# Nanobody design against Echinicola thiamine phosphate synthase

Target: MKLILISSPNKEKEEIQTMVRLLDHGLYRLHIRKPSWSKAQMEELIEQVPTVYYSKISFHEHHELVHQYGVGGTHFKSDQLICPGSVVTSKSFHKLEDLQESPNAALDYSFISPVFDSISKPGYRQAFTTHKLSEWTAAYKGDLPFQLFALGGITPEHLPYLDSIGFDGAAIMGGIWNGENTEIRLKRFLNYKNTALK

Starting nanobody (numbered sequentially, like the target): EVQLVESGGGLVQAGGSLRLSCAASGSISSRKRYRWYRQAPGKQRELVASIYGSRNVYYVDSVKGRFTISRDNAENTLYLQMNSLKPEDTAVYYCWDRLHNPEDPQYWGQGTQVTVSS

Modelled complex:
Amino acid sequence: MKLILISSPNKEKEEIQTMVRLLDHGLYRLHIRKPSWSKAQMEELIEQVPTVYYSKISFHEHHELVHQYGVGGTHFKSDQLICPGSVVTSKSFHKLEDLQESPNAALDYSFISPVFDSISKPGYRQAFTTHKLSEWTAAYKGDLPFQLFALGGITPEHLPYLDSIGFDGAAIMGGIWNGENTEIRLKRFLNYKNTALK
Amino acid sequence: EVQLVESGGGLVQAGGSLRLSCAASGSISSRKRYRWYRQAPGKQRELVASIYGSRNVYYVDSVKGRFTISRDNAENTLYLQMNSLKPEDTAVYYCWDRLHNPEDPQYWGQGTQVTVSS
């Protein structure tokens, strides 16, 4: 199971330190998602990251900076058309049937969400039952032109199940960033990683 | 290791057609992911078309309806049929291959020149 970290939409305490530490400890890729940030704020962020990690980074916004800084990839939202270049290209999906569309041959990997979205919220809606996911992956996963990552409410205990039904990895956000500092976030990440190894 | 060799480039007048070929050799069994890229003078290399297996295809908007990517698995050859060519299609065309994972080695051909005169 490969692990992707998605940044918090807000600036976080020790954010760069956390990103670098997780990359040093086997994080597969880092996704920078900052919907309200300007180009200048994104430039300030990426300039603080050692360039050795750039190949493992994807931007959700300000895709022009990917080429300007030599960042590894671009990520597209579910309502965006894919505009791939020579970089790693990924996209978010909310419906299983959309994963099978021909234009997706340009993708390297995708997020499908929400898989285990917020159980604690009133009116909780799980987008996919575990039975539906299992049946769908058994039938169609082998024909996908890209790797498949689960997103939405992912905890360490979900990882063995996701692996057993053919997911290539998981994308994590709140389970890491809810930690108060880098050391707590690293400990949480190592728990995901150790459970992913089983 | 994979080796990719492009052929079929040349000079053609606008409105004309060319068929590019890419012969794949080496450790190519079970490989399913192939692409065509192009690079015009002074521009960045851009994706033109992708194919996964035999049926999953992607085209950039500027070539949709004019270009067709295909594979001949028996000949281990990737094709790009280019119709209704325009001067802006002038570029060096490269074929590309990679295994499943983004971190897997990428293999590039040497490129073939396509020049479209008005």
């Amino acid at each position: 199971m490969k692990l992707i970290l998605i940044s918090s939409p807000n600036k976080e305490k020790e954010e760069i330190q956390t990103m670098v530490r997780l990359l040093d400890h086997g994080l597969y890729r880092l996704h920078i998602r900052k919907p309200s940030w300007s180009k200048a704020q994104m430039e300030e962020l990426i300039e603080q990251v050692p360039t050795v990690y750039y190949s493992k980074i994807s931007f959700h916004e300000h895709h022009e900076l990917v080429h300007q800084y030599g960042v590894g990839g671009t990520h597209f939202k579910s309502d965006q058309l894919i505009c791939p270049g020579s970089v790693v290209t990924s996209k978010s999906f909310h419906k299983l049937e959309d994963l099978q569309e021909s234009p997706n041959a340009a993708l390297d990997y995708s997020f499908i969400s929400p898989v285990f979205d917020s159980i604690s919220k009133p009116g909780y809606r799980q987008a996919f039952t575990t039975h539906k996911l299992s049946e769908w992956t058994a039938a169609y996963k082998g024909d996908l032109p890209f790797q498949l990552f689960a997103l939405g409410g992912i905890t360490p205990e979900h990882l063995p199940y996701l692996d057993s039904i053919g997911f290539d990895g998981a994308a994590i956000m709140g389970g890491i960033w809810n930690g108060e500092n880098t050391e707590i976030r690293l400990k949480r990440f190592l728990n995901y990683k150790n459970t992913a190894l089983k | 290791e994979v080796q990719l060799v492009e052929s079929g480039g040349g000079l053609v007048q606008a409105g004309g057609s060319l068929r590019l070929s890419c012969a794949a050799s080496g450790s190519i069994s079970s490989r399913k992911r192939y692409r065509w890229y192009r690079q015009a003078p002074g521009k960045q290399r851009e994706l033109v078309a992708s194919i996964y297996g035999s049926r999953n295809v992607y085209y950039v908007d500027s070539v949709k309806g004019r270009f067709t990517i295909s594979r001949d698995n028996a000949e281990n050859t990737l094709y790009l049929q280019m119709n209704s060519l325009k001067p802006e299609d002038t570029a060096v065309y490269y074929c590309w291959d990679r295994l499943h994972n983004p971190e897997d080695p990428q293999y590039w051909g040497q490129g073939t020149q396509v020049t479209v005169s008005s």

All structures and effects here are computed rather than measured, and rest on how a model rates each predicted interface.

## CDR2 and CDR3 around the target's 141–146 stretch

Y52L+P102D+P105D sharply lowers the starting nanobody's predicted affinity. Binder Y52 originally lies against target L144 and P145, binder P102 meets target V88, D108 and Y109, and binder P105 has no lasting contact. An aspartate beside target D108 may be repelled, but the mutant cannot be placed reliably, so the cause is uncertain.

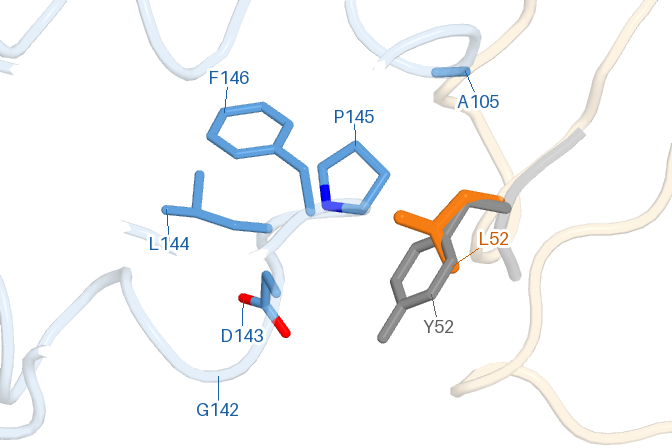
Y52L overlaid on the earlier pose near target L144 and P145, with the old side chain gray, the new one orange and target residues blue. The close-ups each come from a single predicted structure, whose polar contacts are dashed; some don't hold up in repeat predictions, and the text doesn't count them.

Predicted affinity after Y52F+N56F+E103L stands far above that of the starting design. Binder F56 trades a hydrogen bond to the target's D143 backbone for broad contact with target Q100, E101, S102, A105 and P145, while binder F52 keeps the tyrosine's partners. Binder L103 stays against target Y28, giving up the hydrogen bond there and a salt bridge to target K2. Burial of the F56 ring plausibly outweighs these losses, though no substitution is tested alone. This mutant becomes the template, the best design so far and the one on which substitutions are made.

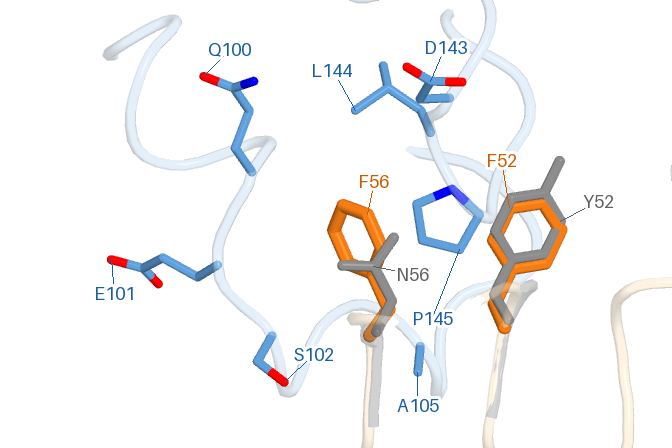
N56F and Y52F beside target Q100–S102, A105 and D143–P145.

Checked in silico, H100K looks like a binder upgrade. The histidine rests on target F146 and Q147, whereas the lysine lies along target P145 and F146 and hydrogen-bonds to the L144 backbone. Salt bridges also appear from binder K32 to target D143 and from binder R33 to target D108. These gains seem to offset the like charge of nearby target K141, and H100K joins the template.

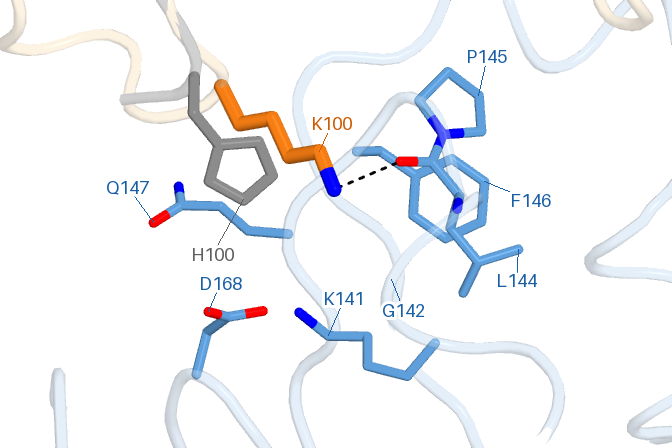
H100K among target K141 and L144–Q147.

The binder bearing R33K+S50R+V57G falls far short of the template in prediction. In the template, binder R33 bonds to target D108 and the L107 and P145 backbones, binder S50 sits against target A105, and the binder's V57 backbone pairs with target S102. The mutant has no dependable pose, so crowding by arginine or loosening by glycine remains conjecture.

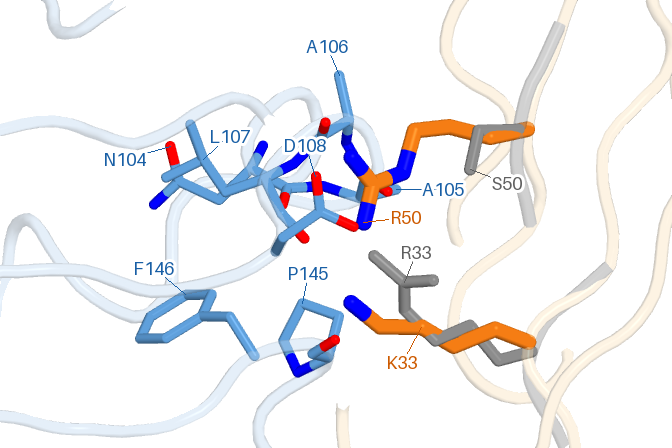
R33K and S50R overlaid on the earlier pose near target A105, L107, D108 and P145.

Here is what K100Y does to this binder: it greatly lowers predicted affinity. The tyrosine hydrogen-bonds to target K141 and the F146 backbone, but abandons the lysine's contacts with target L144 and P145. Binder K32 also loses its salt bridge to target D143. A flexible, positive donor apparently suits this loop's backbone better than a rigid ring.

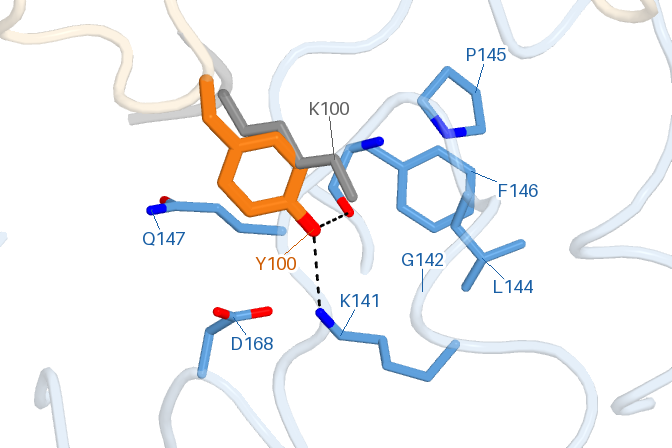
K100Y beside target K141 and L144–Q147.

## CDR2 along target 100–106, and the arginines at target D108

Modelled affinity after G53N+S54P+V57I stands above the template's, and all three substitutions are carried forward. Binder N53 only grazes target D143, binder P54 has no persistent contact, and binder I57 retains valine's backbone pairing with target S102. In the binder's framework, R45 and L47 gain backbone hydrogen bonds to target S86 and G85, respectively. The new side chains' contacts explain little, although removing a glycine and adding a proline may steady CDR2.

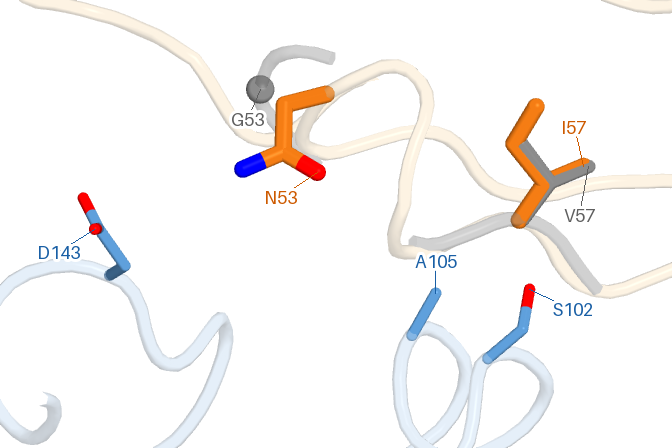
V57I and G53N with target S102, A105 and D143.

In silico, F52K+Y58L+P102N looks like a severe downgrade. The template sets F52 against target D143–P145, Y58 against target P84, P103 and A106, and P102 against target V88 and D108. No convincing complex emerges for the mutant. Losing these rings probably strips away close nonpolar contact, but the blame cannot be divided among them.

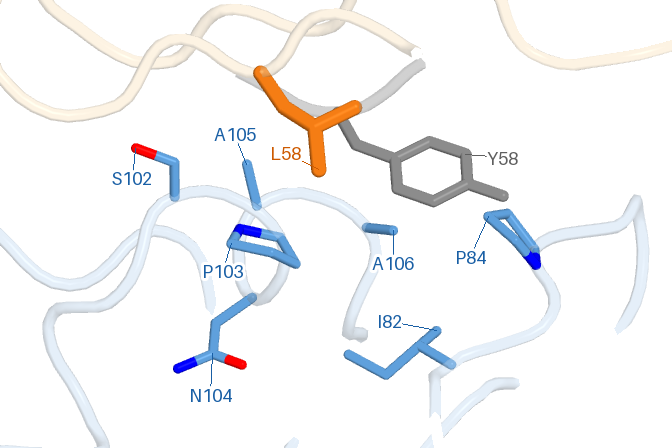
Y58L near target P84, P103 and A106.

The mutant bearing R33K+F52L+R98K is predicted to underperform the template by a wide margin. Binder K33 keeps the hydrogen bonds to the target's L107 and P145 backbones, yet neither lysine reproduces arginine's salt bridge to target D108. Binder L52 still reaches target P145 but no longer D143 or L144. Positive charge alone seems unable to replace arginine's reach and forked tip, though the smaller side chain at 52 may also contribute.

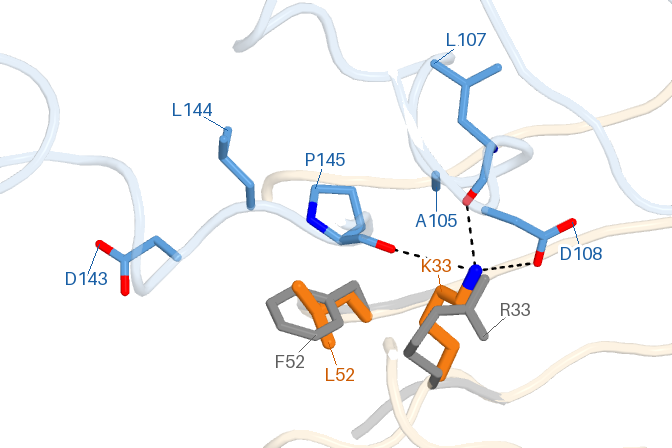
R33K and F52L with target L107, D108 and D143–P145.

R33V+F56N+P105D lowers the binder's expected affinity. Binder V33 touches target P145 but cannot make arginine's hydrogen bonds or its salt bridge to target D108. Binder N56 retains only target P145 from the phenylalanine's wide footprint, and binder position 105 stays out of steady contact. The losses at 33 or 56 could each account for the decline.

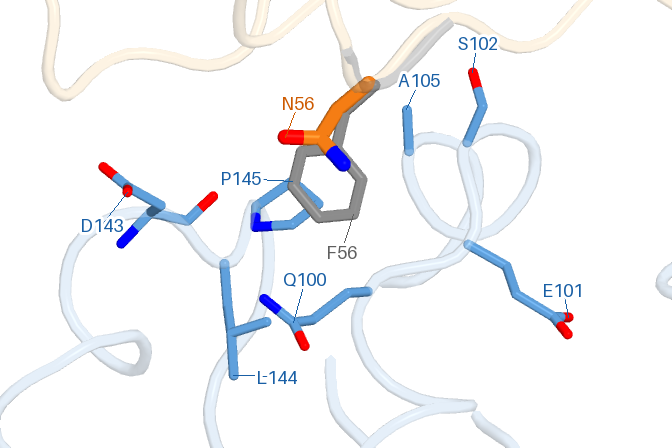
F56N beside target Q100–S102, A105 and P145.

Computed affinity after I57V is about level with that of the template, which keeps I57. Either residue holds target S102 through its backbone, so the extra methyl group appears unimportant. The bond between binder L47 and target G85 disappears at no evident cost. This points to G53N, S54P or both as the likelier source of the earlier gain.

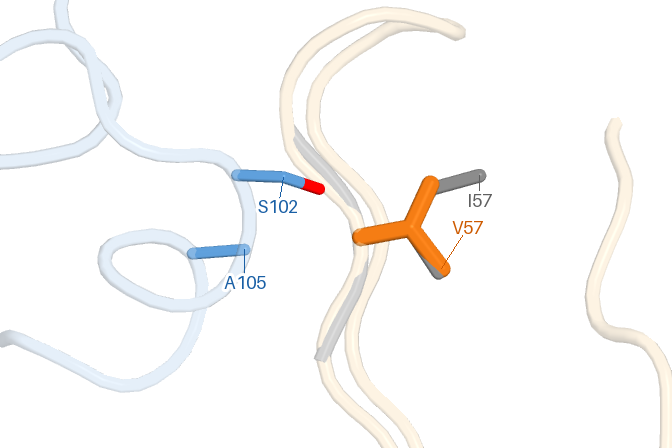
I57V next to target S102 and A105.

## CDR3 and the aromatic face of CDR2

Tested in silico, Y58W+K100W+N101F looks like a major downgrade. Binder W58 keeps the tyrosine's partners and adds target A105. Binder F101 lies against target K2, Y28 and Q147 but lacks asparagine's hydrogen bond to Y28. Binder W100 bonds to target Q147 and D168 while leaving L144 and P145. That departure echoes K100Y and may matter more than the added contacts, although it is not isolated here.

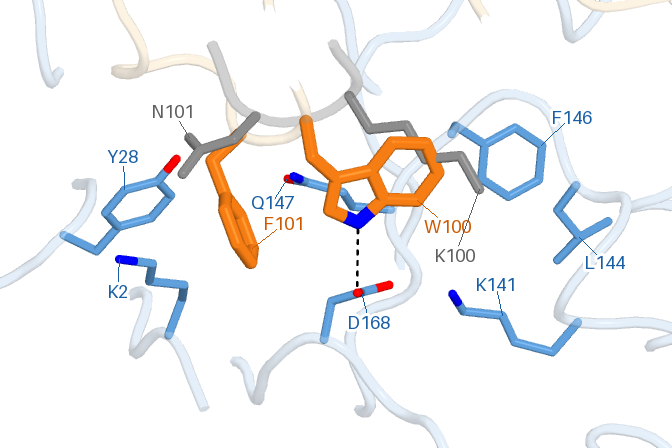
K100W and N101F among target K2, Y28, F146, Q147 and D168.

The binder bearing R55G+K100H+N101R trails the template badly in the model. Binder G55 preserves the backbone bond to target S102 but loses the salt bridge to target D143. Binder H100 lacks the bond to target L144 and only brushes P145, while binder R101 leaves target Y28 for a glancing contact with Q147. Histidine already compared poorly with lysine at 100, so it probably explains part of the drop.

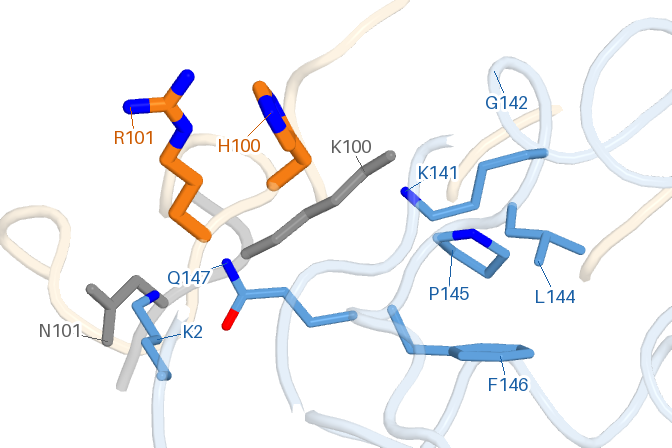
K100H and N101R near target K2, K141 and L144–Q147.

R98V cuts predicted affinity steeply. The arginine forms a salt bridge with target D108, whereas the short, neutral valine finds no stable partner. Farther away, binder R55 loses its salt bridge to target D143, and binder I57 its backbone pairing with target S102. This single substitution suggests that R98 is an anchor that helps seat the whole nanobody.

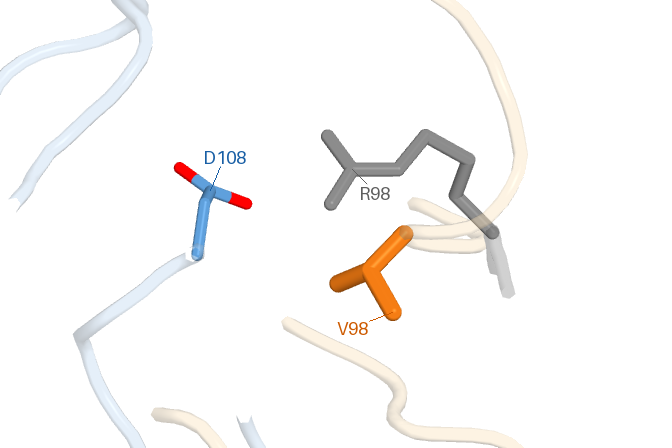
R98V with target D108.

Expected affinity after R33M+F56Y+Y58K stands far below the template's. Methionine cannot supply arginine's salt bridge to target D108, tyrosine adds a hydroxyl to the ring that meets target Q100–S102, and lysine replaces the ring lying against target P84 and P103. Any of these could hurt, and the mutant's placement is too uncertain to tell which does.

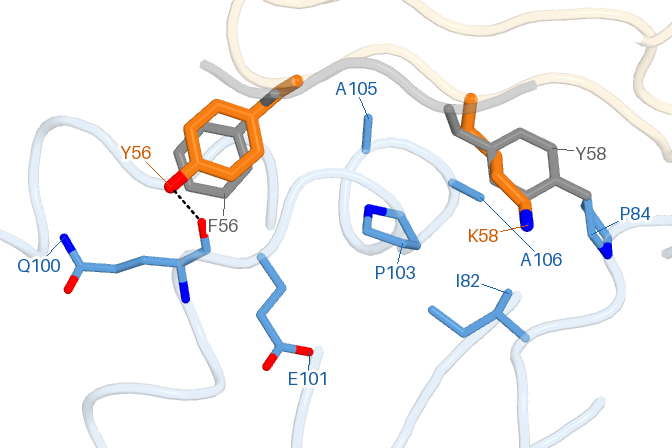
F56Y and Y58K near target P84, Q100, E101, P103 and A106.

Checked in silico, K100R looks like a wash, so the template keeps K100. Arginine preserves the hydrogen bond to the target's L144 backbone and the contacts with P145 and F146, and adds a bond to the target's G142 backbone. Binder R55 loses its salt bridge to target D143. Either long, positive side chain seems to serve at 100.

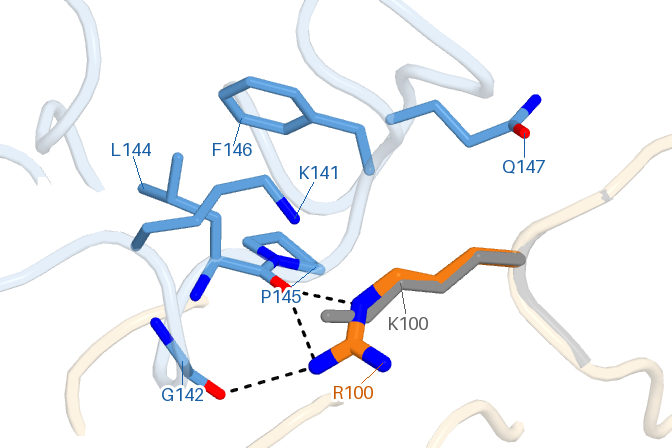
K100R beside target K141, G142 and L144–F146.

## What the target wants from a binder

The best design combines Y52F+G53N+S54P+N56F+V57I+H100K+E103L. Its interface is confidently modelled, and its predicted binding is far better than that of the starting nanobody.

Final sequence: EVQLVESGGGLVQAGGSLRLSCAASGSISSRKRYRWYRQAPGKQRELVASIFNPRFIYYVDSVKGRFTISRDNAENTLYLQMNSLKPEDTAVYYCWDRLKNPLDPQYWGQGTQVTVSS

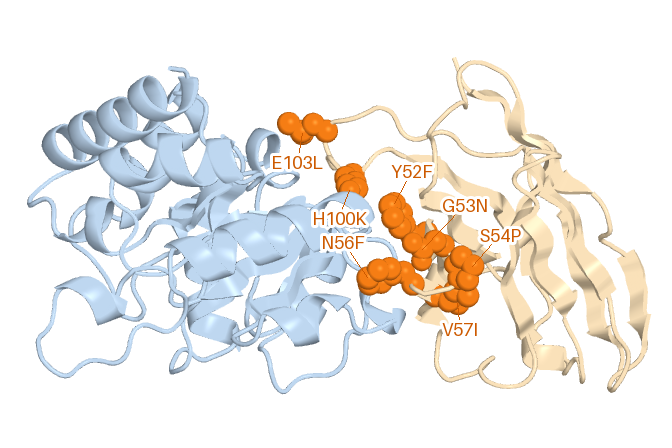
The whole final complex, with the target pale blue, the binder pale orange and side chains that differ from the start as orange spheres.

The predictions favor arginines around target D108. The case is clearest for binder R98. Binder R33 is replaced only in combinations, all unfavorable, and binder R35 forms a similar salt bridge but is untested. At binder position 100, they favor lysine or arginine, which reach the target's L144 backbone, over histidine, tyrosine and probably tryptophan.

In CDR2, the favored designs present aromatic rings: F52 against target D143–P145, F56 across target Q100–S102, A105 and P145, and Y58 against target P84, P103 and A106. This evidence comes from combined substitutions, as does the support for binder N53, P54 and L103. Binder position 57 engages through its backbone and accepts valine or isoleucine.

The predictions argue against replacing the arginines at 33 and 98, even with a pair of lysines, and against exchanging the CDR2 rings for smaller or charged side chains. They also suggest caution with a bulky residue at binder position 50 or a polar one in place of binder P102, since these appear only in mutants that cannot be reliably placed on the target.